The surface we were interested in was a strip of exposed strand on the target, with a loop beside it that led into a helix. The target was a peptidoglycan-binding domain-containing protein from Methylicorpusculum sp., and the binder laid over it was a nanobody of 120 residues. Everything I will describe, the structures and the binding outcomes alike, was computed by a structure prediction model, and none of it was measured.

The target sequence was: MKISMQFTATLTMTYVCLSASVNAADEQGRFMVKGGGRIGCEHYLTALETKGAEFISLAGWIEGFITYANQQEQDTFDLVPWQSTELLMSAVANHCRQNPEKSFHQSAYHVLQGVKTGRLKSKSEPVSATVADQSVVLYADIVRRLQQKLKLRGLLTGDPTGIYDKETIDAVLEFQRVKKLPETGLPDQMTLAHLF

The nanobody we started from was: QVQLVETGGGLVQAGGSLRLSCAASGNIATFVMIGWFRQAPGKQRELVAAIYSGRGDVYADSVKGRFTISRDNTKGSVYLQMNSLKPEDTAVYYCAALVPLRGGILKNYWGRGTQVTVSS

Modelled complex:
Amino acid sequence: MKISMQFTATLTMTYVCLSASVNAADEQGRFMVKGGGRIGCEHYLTALETKGAEFISLAGWIEGFITYANQQEQDTFDLVPWQSTELLMSAVANHCRQNPEKSFHQSAYHVLQGVKTGRLKSKSEPVSATVADQSVVLYADIVRRLQQKLKLRGLLTGDPTGIYDKETIDAVLEFQRVKKLPETGLPDQMTLAHLF
Amino acid sequence: QVQLVETGGGLVQAGGSLRLSCAASGNIATFVMIGWFRQAPGKQRELVAAIYSGRGDVYADSVKGRFTISRDNTKGSVYLQMNSLKPEDTAVYYCAALVPLRGGILKNYWGRGTQVTVSS
């Protein structure tokens, strides 16, 4: 019976998801945070304002943290497939302003959990999205996701191809105009943040 | 600011090989992309092969298994080894680079191109 086979597969998938709750860290759930991850949110916000050597070090820290998280997260190629490090550090700053008692690590972890549903699950090839003499590099699957969003808004009529063609540029320009963003035709960070 | 100079083009018989070189000014280890495009007469410029930093190499389907891209960061050079050449590979080959400008926006740079002609 096809119904009983589907129920068994559904229950198995549910159990596997629950069984993936493994005790990382030590037996009491403790683990050591290294380096810049240990600084408090108020210290982080000061480092962000000055944009000095400590800020650059913290950017490297969050990139290393994300890289390991990509390696560990199931069904994940890239947790942050379109977000720049600068965008992520701004999101962490926003979380820190609301939670000044937390650490940089705790706030970075929170931001990563918040973006997990938008992750890229499988490897995708890079594509150069070019307008005039400027470009943005995206995964082809993120270009397809952008095209799907533009189609849903009625700004693009063609099927999502993953190719940043003239029709896609024109749709992005119209989206940017409507949202009062710089009309570059490029899938820059502000455009992607508004579209996704 | 970035200059790209292609060498190694020329005339070759079908089935032959050529190696293109691109000398780049600046530190190519910081480029987001460096690679090769080509333009045949009457056609649009198309990607041939590119190295995307941290994302791997990309090849056009028409050249997979025949062409190999490589780079030497110390010399600031990028190479395209072209084997089993076909008359359809006849084109001007351009070196191209994407160099960080700001906020994830990249500046495009192009070389002048080098002619590759594959005779039957």

Numbering simply ran in sequence along each chain. In the starting model, binder residues V32 in CDR1 and Y52, R55 and V58 in CDR2 lay over target residues P126 and V137, a greasy patch. Y52 also made a hydrogen bond to target S128. From CDR3, L98 and L106 sat against target S135, I105 reached Q134 and L186, and K107 and N108 met the acidic D133, K107 through a salt bridge. Each mutant was built on the reference, meaning the best design so far, and replaced it only if it was predicted to be better.

The first mutant carried one edit, L106A in CDR3. The leucine had packed against target S135 and V137, while its backbone hydrogen-bonded with the backbone of S135. The edit was predicted to be helpful, and the mutant became the new reference. A106 kept the backbone hydrogen bond but lost the side-chain packing. Elsewhere, R55 now reached Y139, I105 reached D188, and G103 gained a backbone hydrogen bond with Q189, while Y52 lost its bond to S128. Perhaps the smaller side chain let the neighbours settle closer.

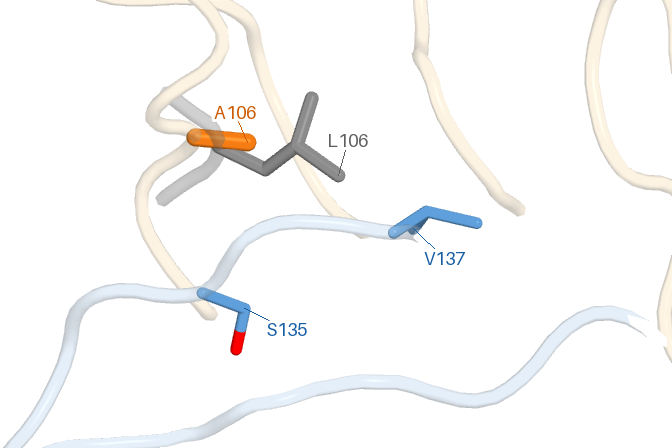
L106A on the binder, with the old side chain in gray, the new one in orange and target residues S135 and V137 in blue. Throughout, dashed lines are the polar contacts of just the one model drawn; the text follows the consensus of the predictions, so the two can differ.

Next came a double mutant, Y52L with R102I. Y52 in CDR2 had packed on target P126 and V137, and R102 in CDR3 had only grazed Q134. Together the edits were predicted to weaken binding severely, so the reference stood. L52 still touched P126 but no longer V137, and I102 had no lasting contact. Leucine is smaller than tyrosine and has no aromatic ring, which may have cost cover over the greasy patch, though the pair could not be separated.

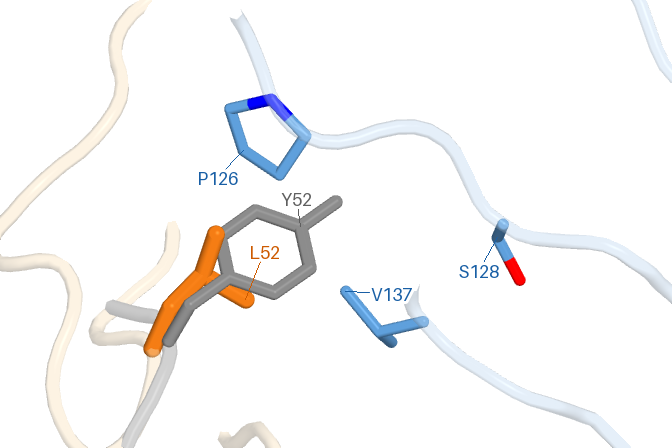
Y52L on the binder, near target residues P126, S128 and V137.

Another pair followed in CDR3, L101F and G104L. L101 had packed on target Q134, and G104 had lightly brushed S135, V136 and Q189. The mutant was predicted to be badly damaging, and it was set aside. The model gave no placement it could trust, so there were no new contacts to read. One guess is that a bulky, nonpolar leucine in place of glycine was a poor match for a partly polar stretch of target.

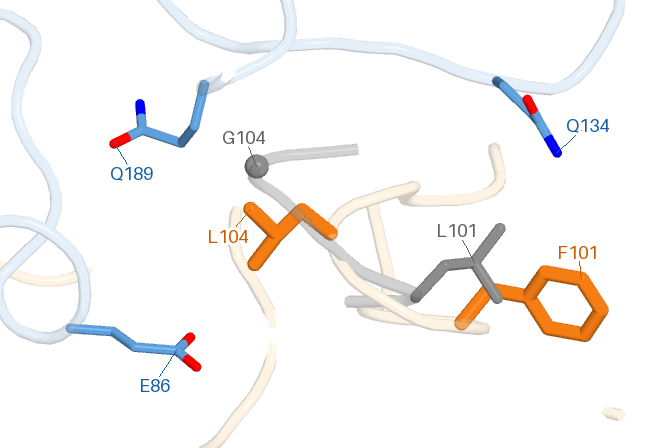
L101F and G104L, laid onto the earlier design's pose, near target residues E86, Q134 and Q189.

Then a single, conservative edit, I105V. In the reference, I105 in CDR3 packed on target Q134, L186 and D188. Here the change was predicted to be tolerated, with binding about the same, and the reference was left as it was. V105 kept Q134 and L186 and exchanged D188 for V136, while R55 picked up a hydrogen bond to the backbone of V137. Valine is only slightly smaller than isoleucine and just as nonpolar, which probably explains the small effect.

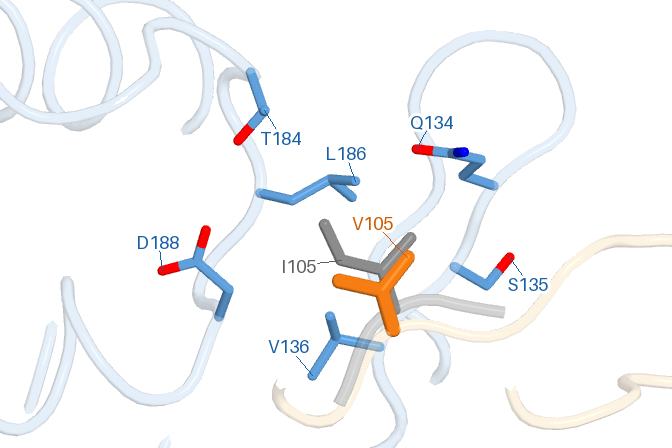
I105V on the binder, near target residues Q134, S135, V136, T184, L186 and D188.

The next mutant tested charge in CDR2 with R55D. The arginine had packed along target P126, V137 and Y139. The modelled interface deteriorated, plainly but not drastically, and the edit was dropped. D55 made only glancing contact with K123, S124, P126 and Y139, and V137 was lost. A short, charged side chain likely offers little to a surface made of proline, valine and tyrosine.

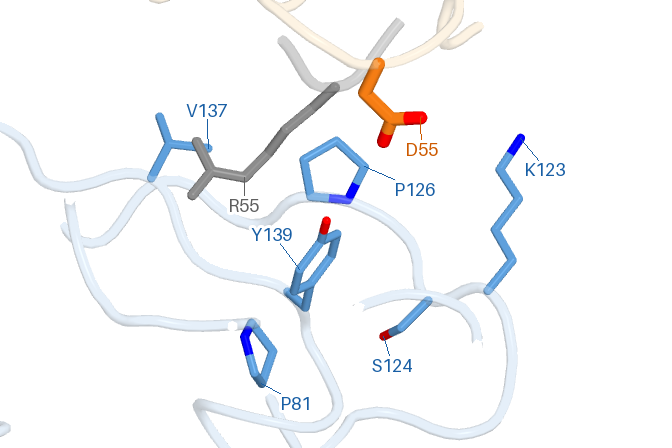
R55D on the binder, near target residues P81, K123, S124, P126, V137 and Y139.

Back at position 105, the edit was I105Q, replacing the isoleucine that packed on target Q134, L186 and D188. This one was predicted to be severely harmful, and the reference held. No reliable placement came out of the model. Glutamine is close to isoleucine in size but polar, so the likely problem was the loss of a greasy side chain at a spot where valine had been accepted.

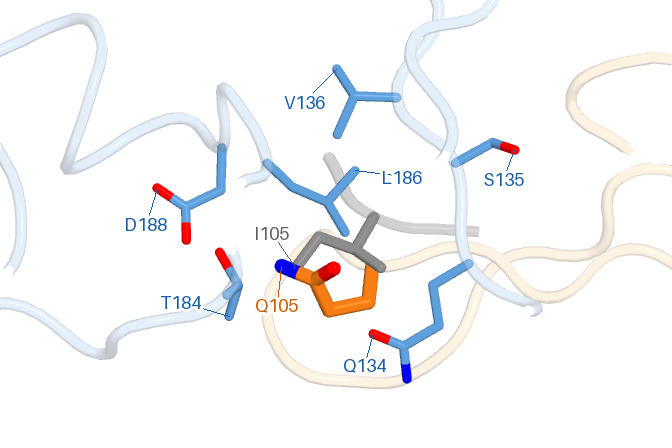
I105Q, laid onto the earlier design's pose, near target residues Q134, S135, V136, T184, L186 and D188.

A quadruple mutant came next: R55I, L101K, G103A and A106P. R55 had packed on target P126, V137 and Y139, L101 had packed on Q134, and G103 and A106 had made backbone hydrogen bonds with Q189 and S135 respectively. Binding was predicted to be weakened drastically, and nothing was carried forward. With no dependable pose, the contacts could not say which edit mattered. Proline is a plausible suspect, since it limits the backbone hydrogen bonding that residue 106 relied on.

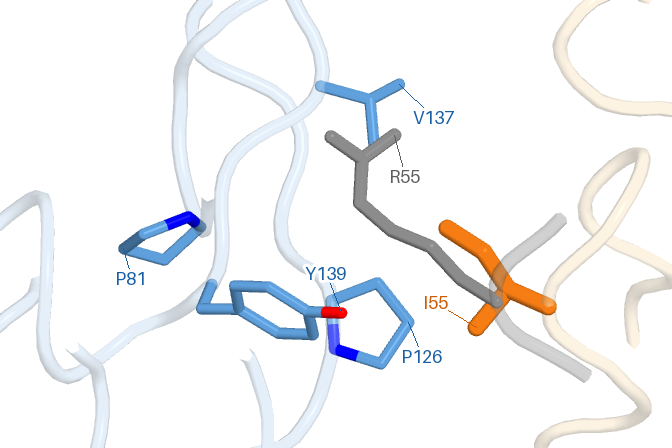
R55I, laid onto the earlier design's pose, near target residues P81, P126, V137 and Y139.

R102A and N108T were then made together in CDR3. R102 had only brushed target Q134. N108 had been busier, with a backbone hydrogen bond to D133, packing on D133 and a further hydrogen bond to S135. The pair was predicted to be highly damaging, and the reference remained. T108 kept the backbone bond and its side chain bonded to the backbone of D133, but the link to S135 was gone, and L101 came away from Q134. Threonine has no amide group, which may be why it could not stand in for asparagine.

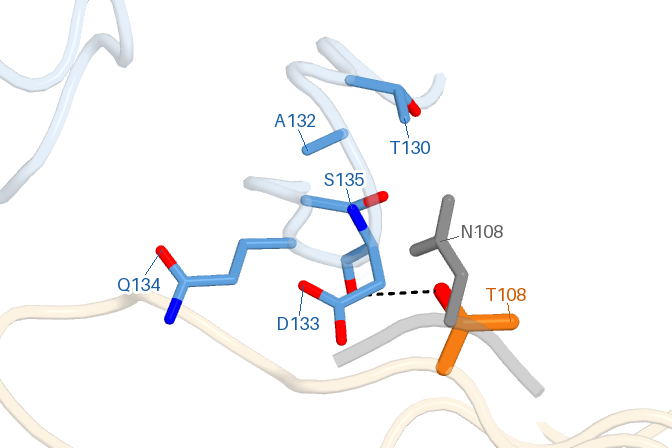
N108T on the binder, near target residues T130, A132, D133, Q134 and S135.

The next mutant brought in two aromatic residues, R55Y in CDR2 and L98F in CDR3. R55 had lain on target P126, V137 and Y139, and L98 had packed on S135 alone. The pair was predicted to strengthen binding, and this mutant took over as the reference. Y55 kept its old contacts, added L138, and its side chain hydrogen-bonded to the backbone of V137. F98 now covered S128 and V137 as well as S135, and N108 also packed on Q134. Broad aromatic rings probably suit this greasy strand, though the two edits were not tested apart.

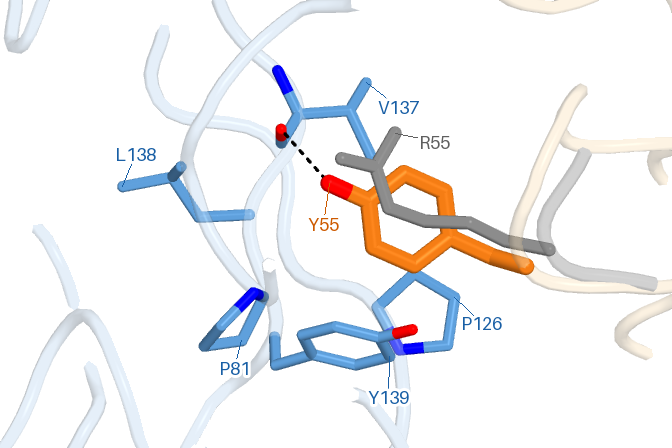
R55Y on the binder, near target residues P81, P126, V137, L138 and Y139.

Charge was then tried on that new reference, with Y55E and L101R. Y55 had held target P126, V137, L138 and Y139, while L101 had by now only skimmed Q134. The result was predicted to be severely harmful, and the edits were discarded. E55 kept P126 and Y139 but lost V137 and L138, and R101 found nothing steady. Y52 regained its hydrogen bond to S128, which evidently did not make up the difference. An acidic chain in place of a ring is the likelier fault.

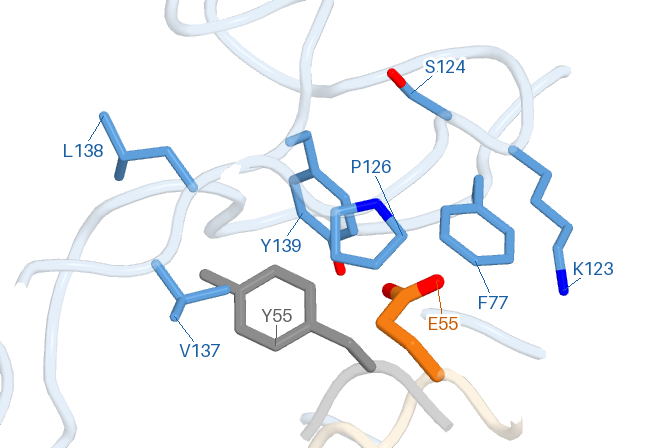
Y55E on the binder, near target residues F77, K123, S124, P126, V137, L138 and Y139.

Four edits came together in the following mutant: V32Y, Y55D, I105P and N108Q. V32 had packed on target V137, Y55 had covered the stretch from V137 to Y139 along with P126, I105 had touched Q134, L186 and D188, and N108 had bonded to D133 and S135. The modelled interface deteriorated sharply, and the reference stayed put. There was no trustworthy pose to interpret. Aspartate lacks the ring that had covered the greasy patch, but its share of the loss is unknown.

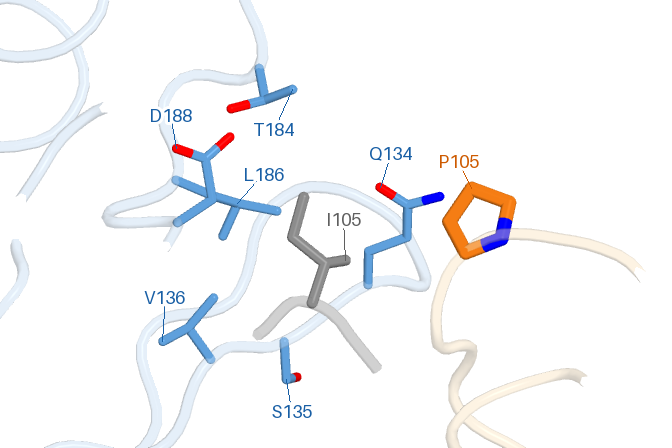
I105P, laid onto the earlier design's pose, near target residues Q134, S135, V136, T184, L186 and D188.

Another foursome was Y52V, F98T, G103D and A106L. Y52 had packed on target P126 and V137, F98 on S128, S135 and V137, and G103 and A106 had bonded through their backbones to Q189 and S135. It was predicted to be heavily damaging, and it went no further. Again the contacts were unresolved. Two aromatic rings had been exchanged for small side chains, which fits a loss of cover, and A106L restored the bulk that the first edit had removed.

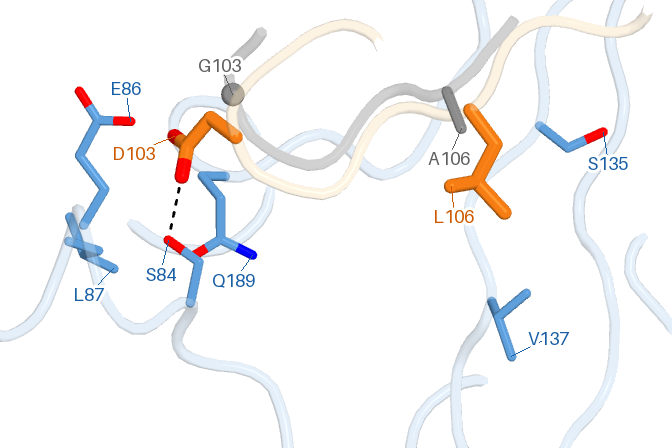
G103D and A106L on the binder, near target residues S84, E86, L87, S135, V137 and Q189.

The next mutant combined Y55F, F98I, G103R and N108H. Y55 and F98 had covered the greasy strand, with the Y55 side chain also bonded to the backbone of V137. G103 had its backbone bond to Q189, and N108 its contacts with D133, Q134 and S135. Binding was predicted to be far weaker, so the reference was kept. F55 held only P126 and Y139, I98 only S135, and R103 merely grazed E86. H108 kept its bonds to D133 and S135 but left Q134, and I105 lost L186 and D188. Phenylalanine lacks tyrosine's hydroxyl, which may be part of the story.

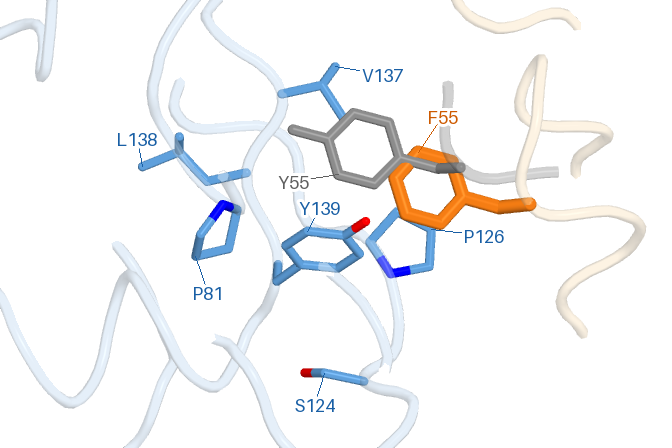
Y55F on the binder, near target residues P81, S124, P126, V137, L138 and Y139.

CDR3 was then changed at four places: F98R, R102W, G103Y and I105V. F98 had packed on target S128, S135 and V137, R102 had brushed Q134, G103 had bonded to Q189, and I105 had touched Q134, L186 and D188. The combination was predicted to be severely harmful and was not adopted. No firm contacts emerged. Since I105V alone had been harmless on an earlier reference, suspicion falls on the other three, perhaps on the charge placed where a ring had met V137.

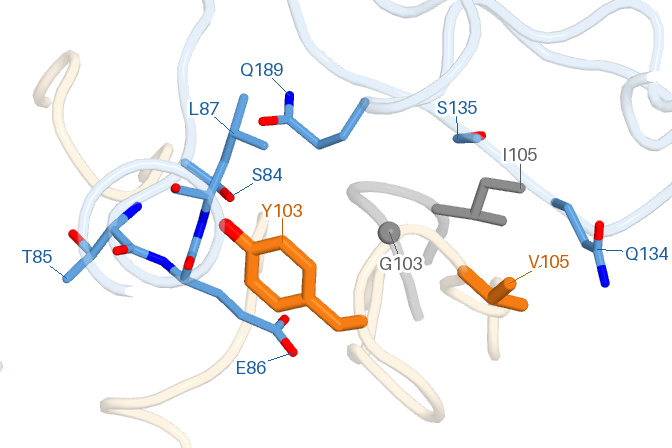
G103Y and I105V, laid onto the earlier design's pose, near target residues S84, T85, E86, L87, Q134, S135 and Q189.

After so many combinations, a single edit was informative: F98I. The phenylalanine had packed on target S128, S135 and V137. By itself, the change was predicted to weaken binding greatly, and the reference survived. I98 touched only S135. K107 newly packed on D133, while N108 let go of Q134. The smaller, non-aromatic side chain presumably could not cover what the ring had covered.

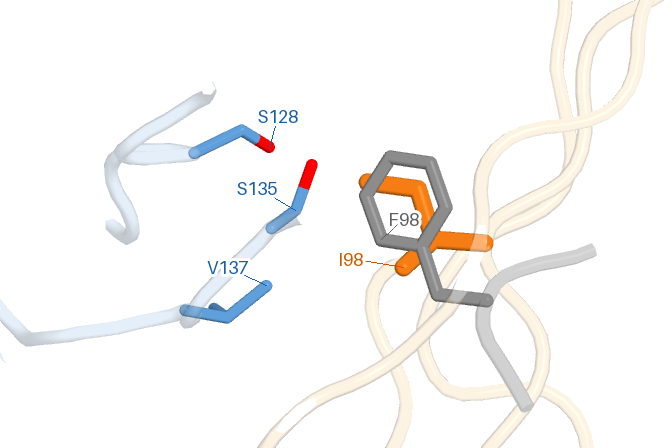
F98I on the binder, near target residues S128, S135 and V137.

A quadruple mutant spanned two loops: Y52F and S53A in CDR2, G104N and I105V in CDR3. Y52 had packed on target P126 and V137, S53 had touched nothing steadily, G104 had grazed S135, V136 and Q189, and I105 had packed on Q134, L186 and D188. The set was predicted to be advantageous, and it became the reference. F52 held the same two residues, and A53 still touched nothing. N104 packed on V136, D188 and Q189, and its side chain bonded to the backbones of P187 and Q189. V105 kept Q134, gained V136 and left L186 and D188. R102 now bonded to Q134, while G103 lost its bond to Q189. A polar asparagine probably suited that polar corner, but the credit belongs to the set.

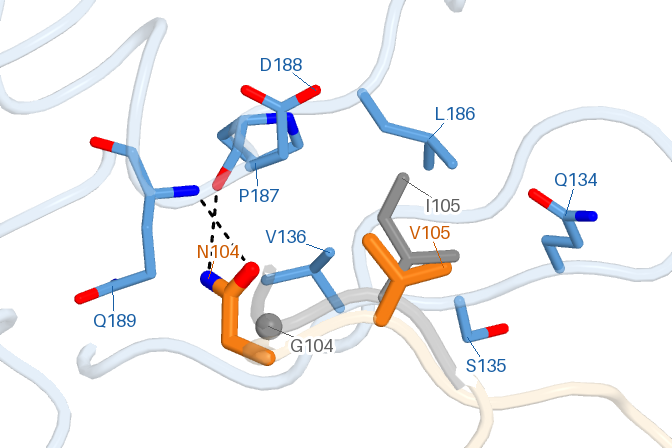
G104N and I105V on the binder, near target residues Q134, S135, V136, L186, P187, D188 and Q189.

Last came N108P. The asparagine had bonded to the backbone of target D133, bonded to S135, and packed on D133 and Q134. The edit was predicted to be severely damaging, and the reference was unchanged. P108 touched only Q134. Proline has no polar side chain and a restricted backbone, so it most likely could not replace those hydrogen bonds.

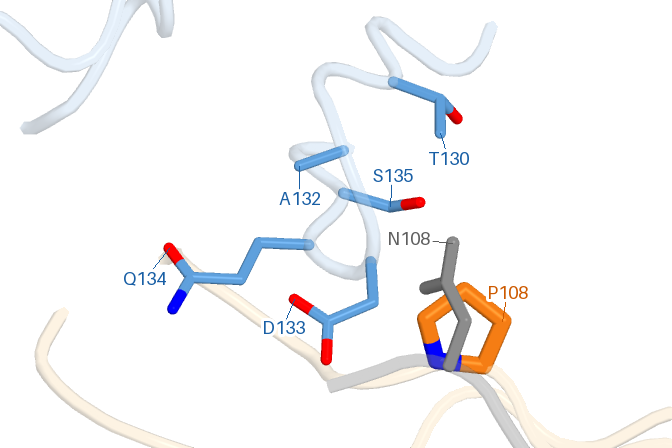
N108P on the binder, near target residues T130, A132, D133, Q134 and S135.

The overall best was therefore the mutant with F52, A53, N104 and V105, which also carried Y55, F98 and A106 from earlier rounds. It was predicted to bind far better than the starting design, with a confidently modelled interface.

The final sequence was: QVQLVETGGGLVQAGGSLRLSCAASGNIATFVMIGWFRQAPGKQRELVAAIFAGYGDVYADSVKGRFTISRDNTKGSVYLQMNSLKPEDTAVYYCAAFVPLRGNVAKNYWGRGTQVTVSS

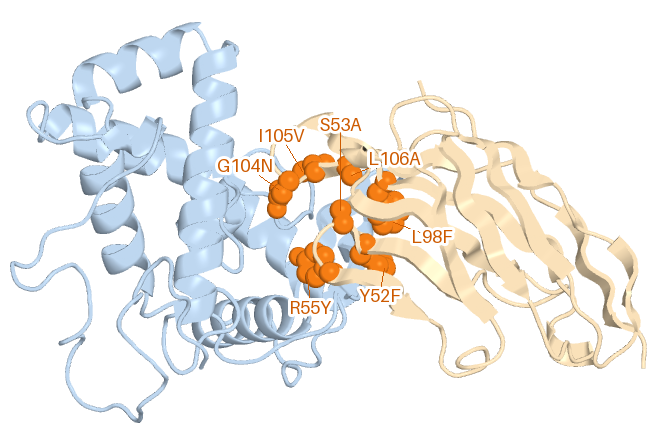
The whole final complex, with the target in pale blue, the binder in pale orange and the side chains that differ from the start as orange spheres.

So what did this target want, as far as the predictions go? Over target P126 and the strand from V137 to Y139, they favored broad aromatic residues at binder positions 52, 55 and 98. The evidence was firmest at 98, where isoleucine failed alone. At 55, aspartate was worse than arginine on its own, and glutamate fared badly in company. At 52, tyrosine and phenylalanine both served, while leucine and valine appeared only in failed combinations. Position 105 wanted a modest greasy side chain: isoleucine or valine, not glutamine. Position 106 favored a small alanine over leucine, with its backbone bonded to S135.

At the polar end, N108 looked hard to replace beside D133 and S135. Proline failed alone, and threonine, glutamine and histidine failed alongside other edits. N104 seemed to suit the corner around P187 to Q189, though it arrived with three other edits, and leucine there had been part of a failed pair. G103 and R102 are best left alone for now, since every change to them came in a failed mixture. V58 and K107, which sat on P126 and D133, were never varied, so their worth remains an open question. The things to avoid, on these predictions, are acidic residues over the greasy strand, a polar chain at 105, and proline at 108.